# Nanobody substitutions against a Pleurotus Roadblock/LAMTOR2 protein

The target is a Roadblock/LAMTOR2 domain-containing protein from Pleurotus.

Target sequence: MSTPEIDHTLSLLSSHRTVLGYVVLSRGHPHGIVRQSGVIFDGEHGRKYAIAIGKIMESVQSSLEDLSDDPNGGDEVRFLRIRTKRHEIMVSPDDKYLLAVLHDPAS

Starting nanobody, numbered sequentially along the chain: QLQLVESGGGLVQAGGSMRLSCAASGSIIGYSMGWHRQAPGKQRELVAAILWEFTKYDDSVKGRFTISRDNTKNTVYLQMNSLKVEDTAVYYCARPGSTLSSRDYWGQGTQVTVSS

The predicted pose of the binder on its target:
Amino acid sequence: MSTPEIDHTLSLLSSHRTVLGYVVLSRGHPHGIVRQSGVIFDGEHGRKYAIAIGKIMESVQSSLEDLSDDPNGGDEVRFLRIRTKRHEIMVSPDDKYLLAVLHDPAS
Amino acid sequence: QLQLVESGGGLVQAGGSMRLSCAASGSIIGYSMGWHRQAPGKQRELVAAILWEFTKYDDSVKGRFTISRDNTKNTVYLQMNSLKVEDTAVYYCARPGSTLSSRDYWGQGTQVTVSS
């Protein structure tokens, strides 16, 4: 079973009906799926999502580093929100993982 | 590494309001943050949590308490309205672990005492 700390974050997400699912990814390359919930993330769909989310985060981080004026280190992406015609994808790094959430904002 | 410092507690009359603040020593953007409380002789319990725009409240405080954050100040707030004697407790700010191995970070706590 999950520890109380893990339960708080996942419980929070699960308490909202507009959250269609989530996936927790490792920070390595390739990003492995550590945990998931929601049918959209099952099986091959989950794997494709993990690959796509990883690539998106890397591309955004790399592009922003190209714009950095700080010679001691660039800015770091802490939260990425992508709204599509149907869904919203929210991605945020944790200490060791990426959390990705699929969310329907049309409530 | 991450340090959380609560402030804003004290003595307040029942029916009154109080705002707690939790200053973080590092960025809280993208992390789940929460307020917990512990009354004398009781177990620590979750009061409210926030991740992005999503919030969760204990049933005993719904409609009276509001959790919020200011990312530019790295600060989390707990607005407490319509306070009751039963709300008397030490209130702790926390950044709970988000996945399998992340550590919890806790503040030292701030005392809230509600008197009639």

All structures and binding effects here are computed rather than measured, and may be mistaken.

## Step 1: Y31→E

What does an acidic side chain do at this CDR1 position?

Result: Y31→E leaves predicted binding unchanged, and the starting design remains the baseline. The tyrosine only grazes target D94 and D95, whereas the glutamate forms a salt bridge with target R78. The cost of stripping water from the charges may cancel the gain.

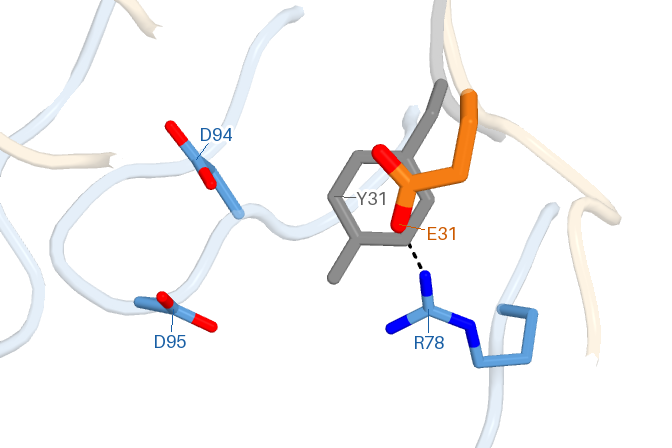
Y31→E, with the old side chain gray, the new one orange, and target R78, D94 and D95 blue. Each close-up shows one of several predicted models, with close polar atoms joined by dashes; the description keeps to bonds found in a majority of the models.

## Step 2: I50→E/K56→A

How does CDR2 respond to gaining an acid and losing a base?

Result: I50→E/K56→A ranks about level with the baseline and is not kept. Alanine gives up the lysine's hydrogen bond to target S11 and most of its contact with L12, which binder position 50 only brushes either way. The lysine's contacts seem dispensable, though a new hydrogen bond from binder W52 to target S92 could be compensating.

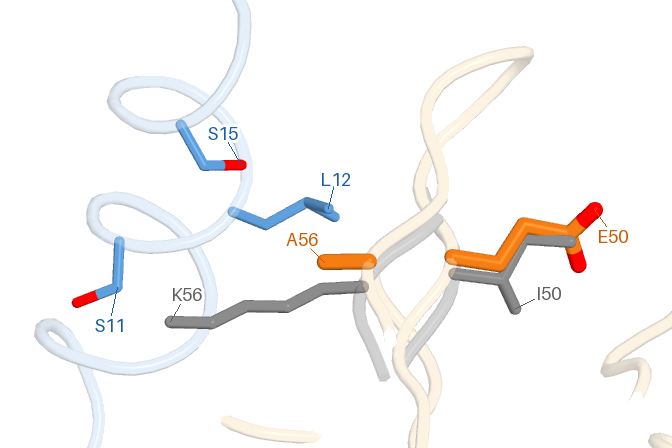
I50→E/K56→A beside target S11, L12 and S15.

## Step 3: F54→H

Can histidine stand in for phenylalanine in CDR2?

Result: F54→H is expected to hurt, so F54 stays. The phenylalanine nestles among target L12, L13, H16, V19, M90 and H103. The variant cannot be placed reliably, but a smaller, more polar ring probably suits this largely hydrophobic patch less well.

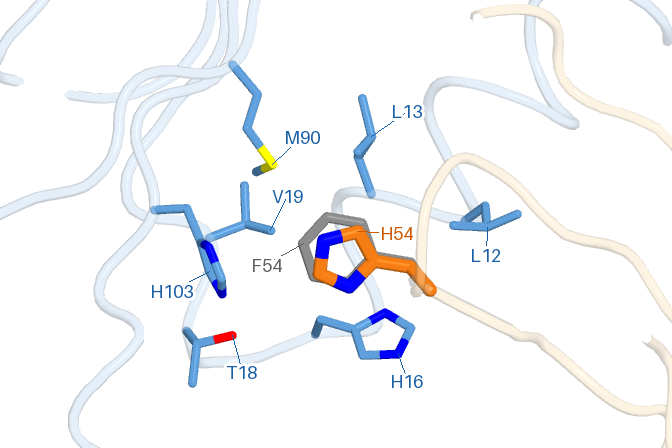
F54→H laid onto the earlier design's pose, with target L12, L13, H16, V19, M90 and H103.

## Step 4: L100→K

What happens when a CDR3 leucine becomes lysine?

Result: With L100→K, predicted binding is unchanged and the baseline stands. Leucine lightly touches target V34, R35 and Y97, and lysine is just as loosely engaged with target D94 and Y97. There appears to be little packing to lose in this pose.

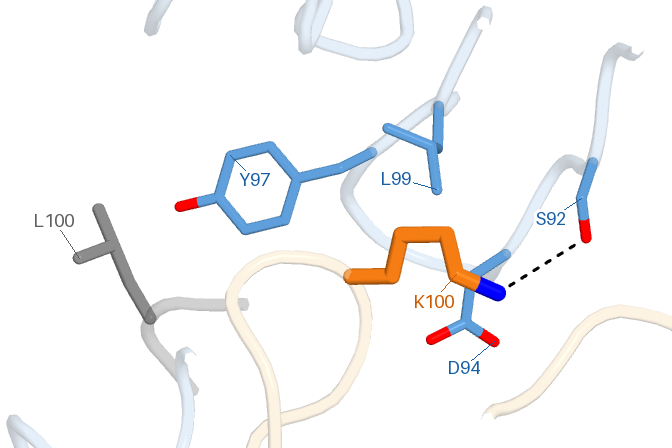
L100→K, with the old binder laid onto the new pose near target S92, D94, Y97 and L99.

## Step 5: F54→I/R95→E

How does a branched side chain in CDR2 fare alongside a charge reversal in CDR3?

Result: F54→I/R95→E ranks lower and is dropped. Binder F54's ring leaves the patch around target L13 and M90, while binder R95 has no consistent target contact to lose. Isoleucine may fit the patch poorly, but the variant's pose is uncertain and neither substitution can be blamed alone.

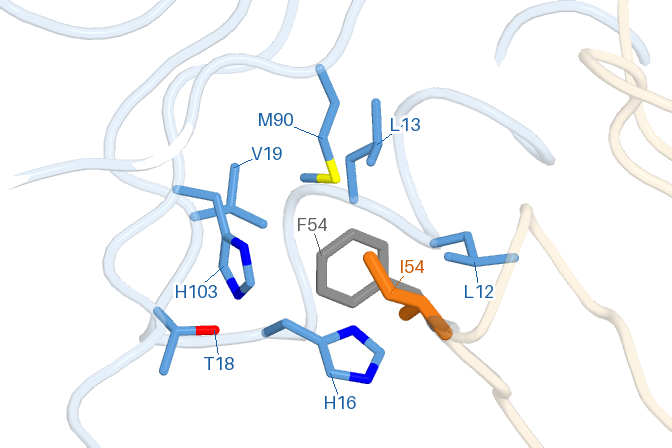
F54→I laid onto the earlier design's pose, with target L13, H16, V19 and M90.

## Step 6: T99→Y

What follows from replacing a small CDR3 residue with an aromatic one?

Result: T99→Y improves predicted binding and becomes the baseline. Threonine scarcely reaches target I6 and Y97, while tyrosine rests against target V24, D94, Y97 and L99. Binder W52 also trades packing against target S92 for a hydrogen bond. The larger side chain likely covers nonpolar strand surface that threonine leaves open.

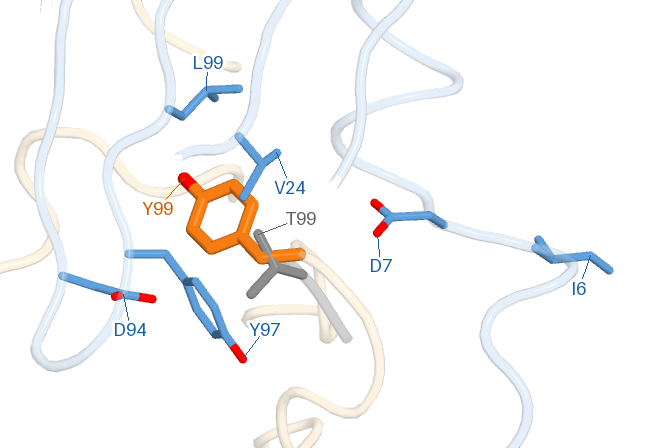
T99→Y among target I6, V24, D94, Y97 and L99.

## Step 7: W52→F

Does ring size matter at this CDR2 position?

Result: W52→F ranks about the same, so the baseline keeps tryptophan. Both rings lie against target F79, M90 and V101. Phenylalanine loses the hydrogen bond to target S92 but packs against it and target L99, suggesting that hydrophobic coverage can make up for that bond.

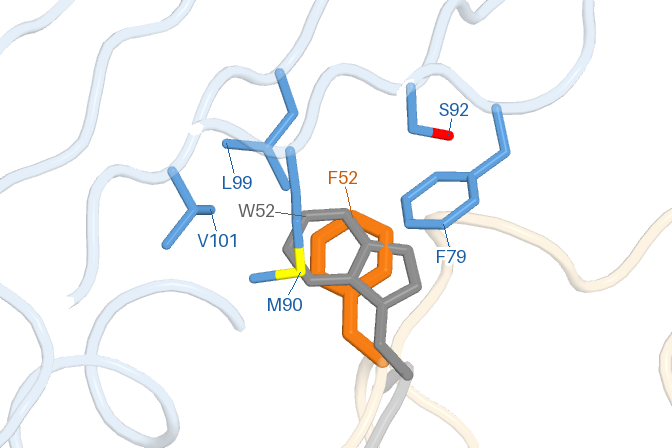
W52→F against target F79, M90, S92, L99 and V101.

## Step 8: Y99→L

How does leucine compare with tyrosine at binder position 99?

Result: Predicted binding is unchanged by Y99→L, and tyrosine is retained. Leucine contacts target L10 in place of target V24, D94, Y97 and L99. A sizeable hydrophobic side chain, aromatic or not, seems able to find useful packing here.

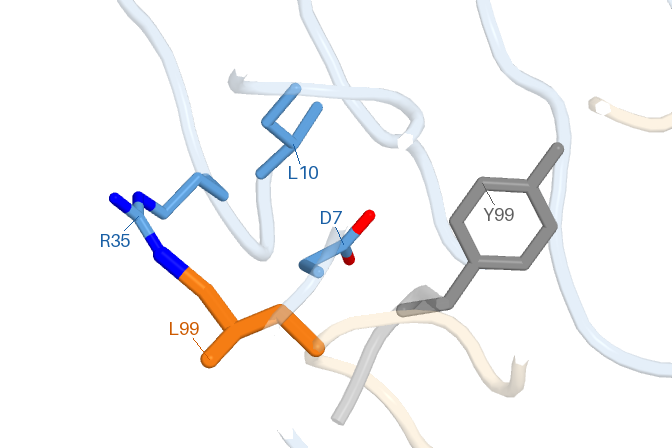
Y99→L, with the old binder laid onto the new pose near target D7, L10 and R35.

## Step 9: F54→Q

What does an amide do in place of this CDR2 ring?

Result: F54→Q is expected to be a much weaker binder and is set aside. No dependable pose emerges for it. Flexible, polar glutamine presumably cannot reproduce the ring's broad contact with target L13, V19, M90 and their neighbours.

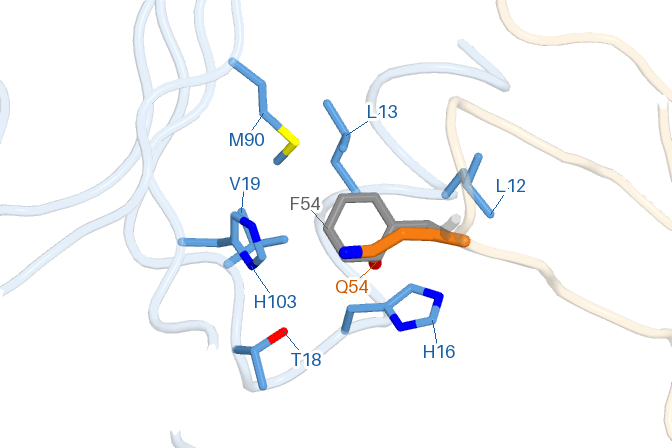
F54→Q laid onto the earlier design's pose, with target L13, H16, V19 and M90.

## Step 10: Y31→R/F54→Q

What if a CDR1 arginine accompanies that glutamine?

Result: Y31→R/F54→Q ranks far lower, leaving the baseline in place. It removes both the tyrosine resting on target D94 and the ring in the hydrophobic patch, and its own contacts are uncertain. F54→Q alone causes a large drop, so arginine evidently offers no rescue.

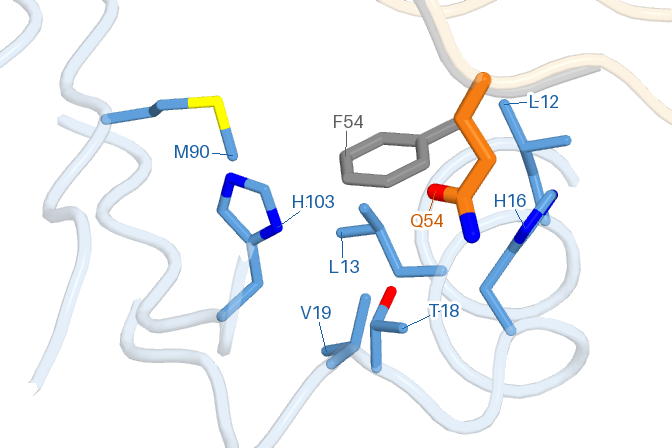
F54→Q from this pair, laid onto the earlier design's pose with target L13, H16, V19 and M90.

## Step 11: G97→K/S102→P

How do lysine and proline together affect CDR3?

Result: G97→K/S102→P is expected to help, and both enter the baseline. Lysine skims target I6, D7 and H8, where glycine skims only D7, and binder position 102 has no lasting contact either way. Nearby, binder Y31 gains a hydrogen bond to target D94 and binder L100 packs against the same residue. The substituted residues' own contacts do not explain the gain, though a stiffer loop might.

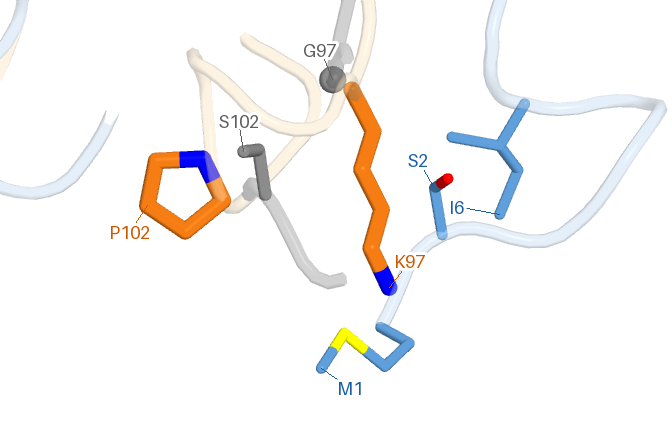
G97→K/S102→P near target M1, S2 and I6.

## Step 12: I29→S/K97→G

What comes of shortening side chains in both CDR1 and CDR3?

Result: I29→S/K97→G greatly reduces predicted binding and is discarded. Serine loses most of isoleucine's packing against target R78, while binder position 97 keeps only faint contact with target I6, D7 and H8. Lost packing and a looser CDR3 may both contribute, but this pair cannot separate them.

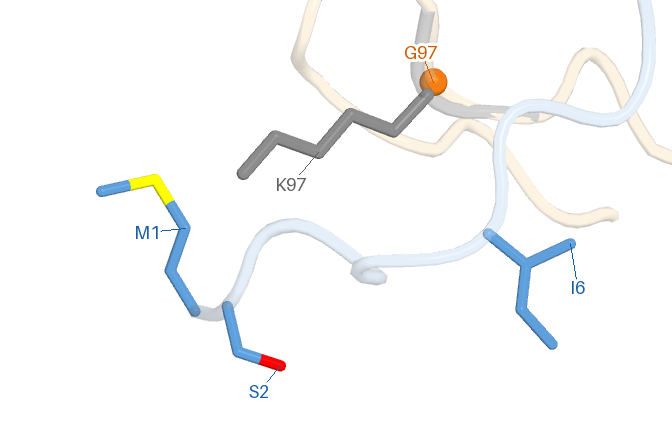
K97→G near target M1, S2 and I6.

## Step 13: I50→Y

What is the effect of an aromatic ring at CDR2 position 50?

Result: I50→Y ranks higher and is carried forward. Like isoleucine, tyrosine only grazes target L12, so direct contact does not account for the outcome. The effect may be indirect: binder W52, Y99 and L100 gain packing against target V91, Y97 and S92 respectively, although some contacts with target T9, L12 and D94 disappear.

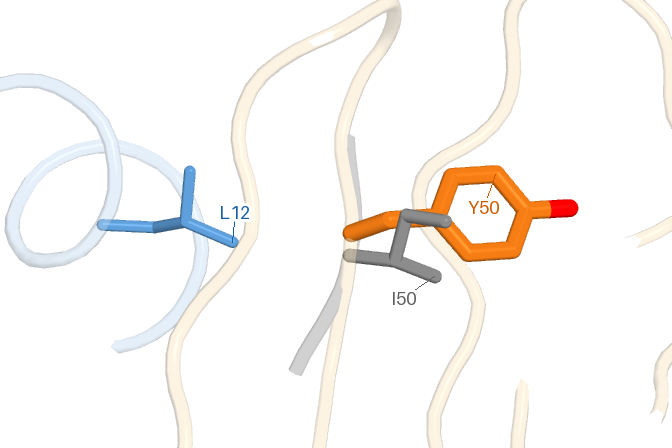
I50→Y beside target L12.

## Step 14: Y99→T

How does the original threonine perform in the current CDR3?

Result: Y99→T is expected to hurt badly, so tyrosine remains. Threonine hydrogen-bonds to target D7 through both backbone and side chain and still meets V24, but loses packing against target L10, V34 and Y97. The polar bonds apparently cannot replace hydrophobic bulk, consistent with leucine matching tyrosine earlier.

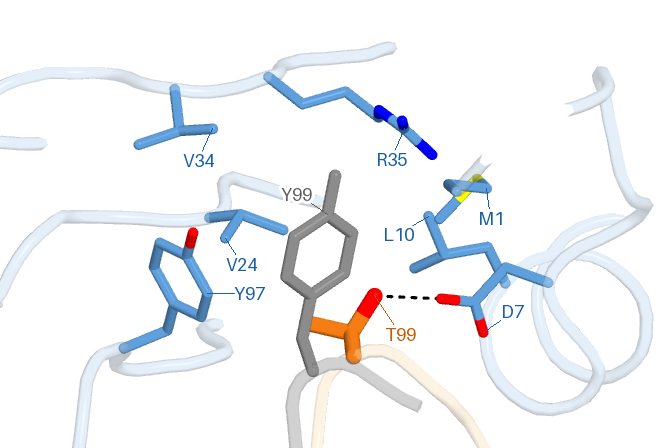
Y99→T among target D7, L10, V24, V34 and Y97.

## Step 15: K97→A

Does trimming this CDR3 lysine to alanine make a difference?

Result: K97→A reduces predicted binding and is not adopted. Lysine makes only glancing contact with target E5 and I6, and alanine makes none that persists. These contacts explain little, but longer-range attraction to the acidic target residues E5 and D7 could favor a positive charge.

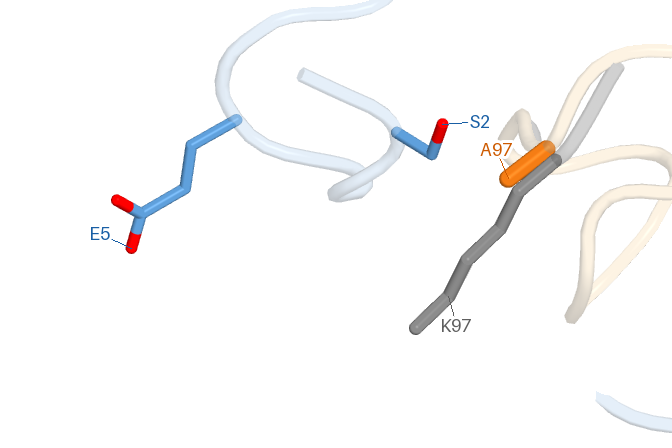
K97→A near target S2 and E5.

## Step 16: W52→F/R103→F

What happens when CDR2 and CDR3 each receive a phenylalanine?

Result: W52→F/R103→F is expected to be a stronger binder and becomes the baseline. Binder F52 keeps most of tryptophan's packing, losing target V91 and the S92 hydrogen bond. Binder F103 settles against target H8, whereas arginine has no stable partner.

The pose also shifts: binder L51 gains target L12 and L99, while binder Y99 leaves target L10, V24 and Y97. W52→F alone is neutral on an earlier baseline, which hints at a role for F103, but the gain can be assigned only to the pair.

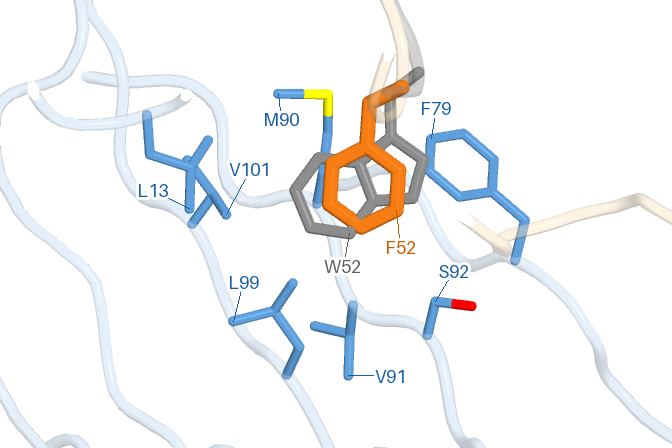
W52→F with target F79, M90, V91, S92, L99 and V101.

## What this target wants from a binder

The best design overall comes from step 16 and carries I50→Y/W52→F/G97→K/T99→Y/S102→P/R103→F. It ranks far higher than the start, and its interface is predicted with confidence.

Final sequence: QLQLVESGGGLVQAGGSMRLSCAASGSIIGYSMGWHRQAPGKQRELVAAYLFEFTKYDDSVKGRFTISRDNTKNTVYLQMNSLKVEDTAVYYCARPKSYLSPFDYWGQGTQVTVSS

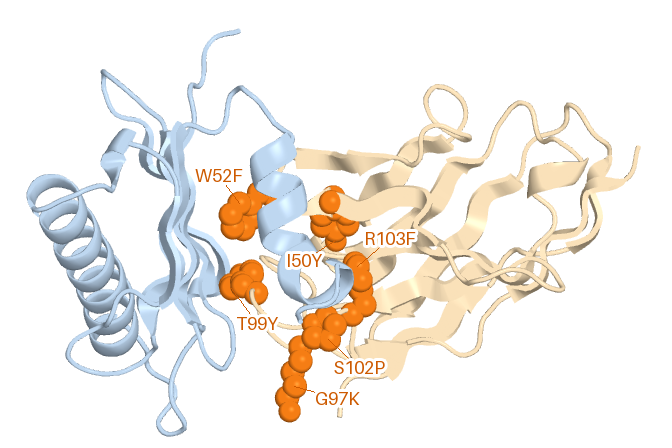
The whole final complex, with the target pale blue, the binder pale orange and side chains that differ from the start as orange spheres.

The predictions favor a hydrophobic CDR2 core. Binder F54 covers target L13, V19 and M90, and every variant replacing it ranks lower. Binder position 52 accepts tryptophan or phenylalanine against target F79, M90 and V101. Alongside them, binder L51 meets the target helix and binder E53 pairs with target R81, though neither is varied here.

In CDR3, the predictions favor hydrophobic bulk at position 99, either tyrosine or leucine, and lysine over alanine at 97. In the final pose, binder Y99 lies against target T9, S92, P93, D94 and L99, while binder L100 takes over target L10, V24 and Y97. Elsewhere in the binder, Y50 is expected to help despite little contact, and I29, P102 and F103 are supported only by paired substitutions.

The predictions argue against polar residues at binder position 54, threonine at 99, and shrinking 29 and 97 together. An added salt bridge or hydrogen bond does not by itself promise better predicted binding, especially when it comes at the cost of nonpolar packing.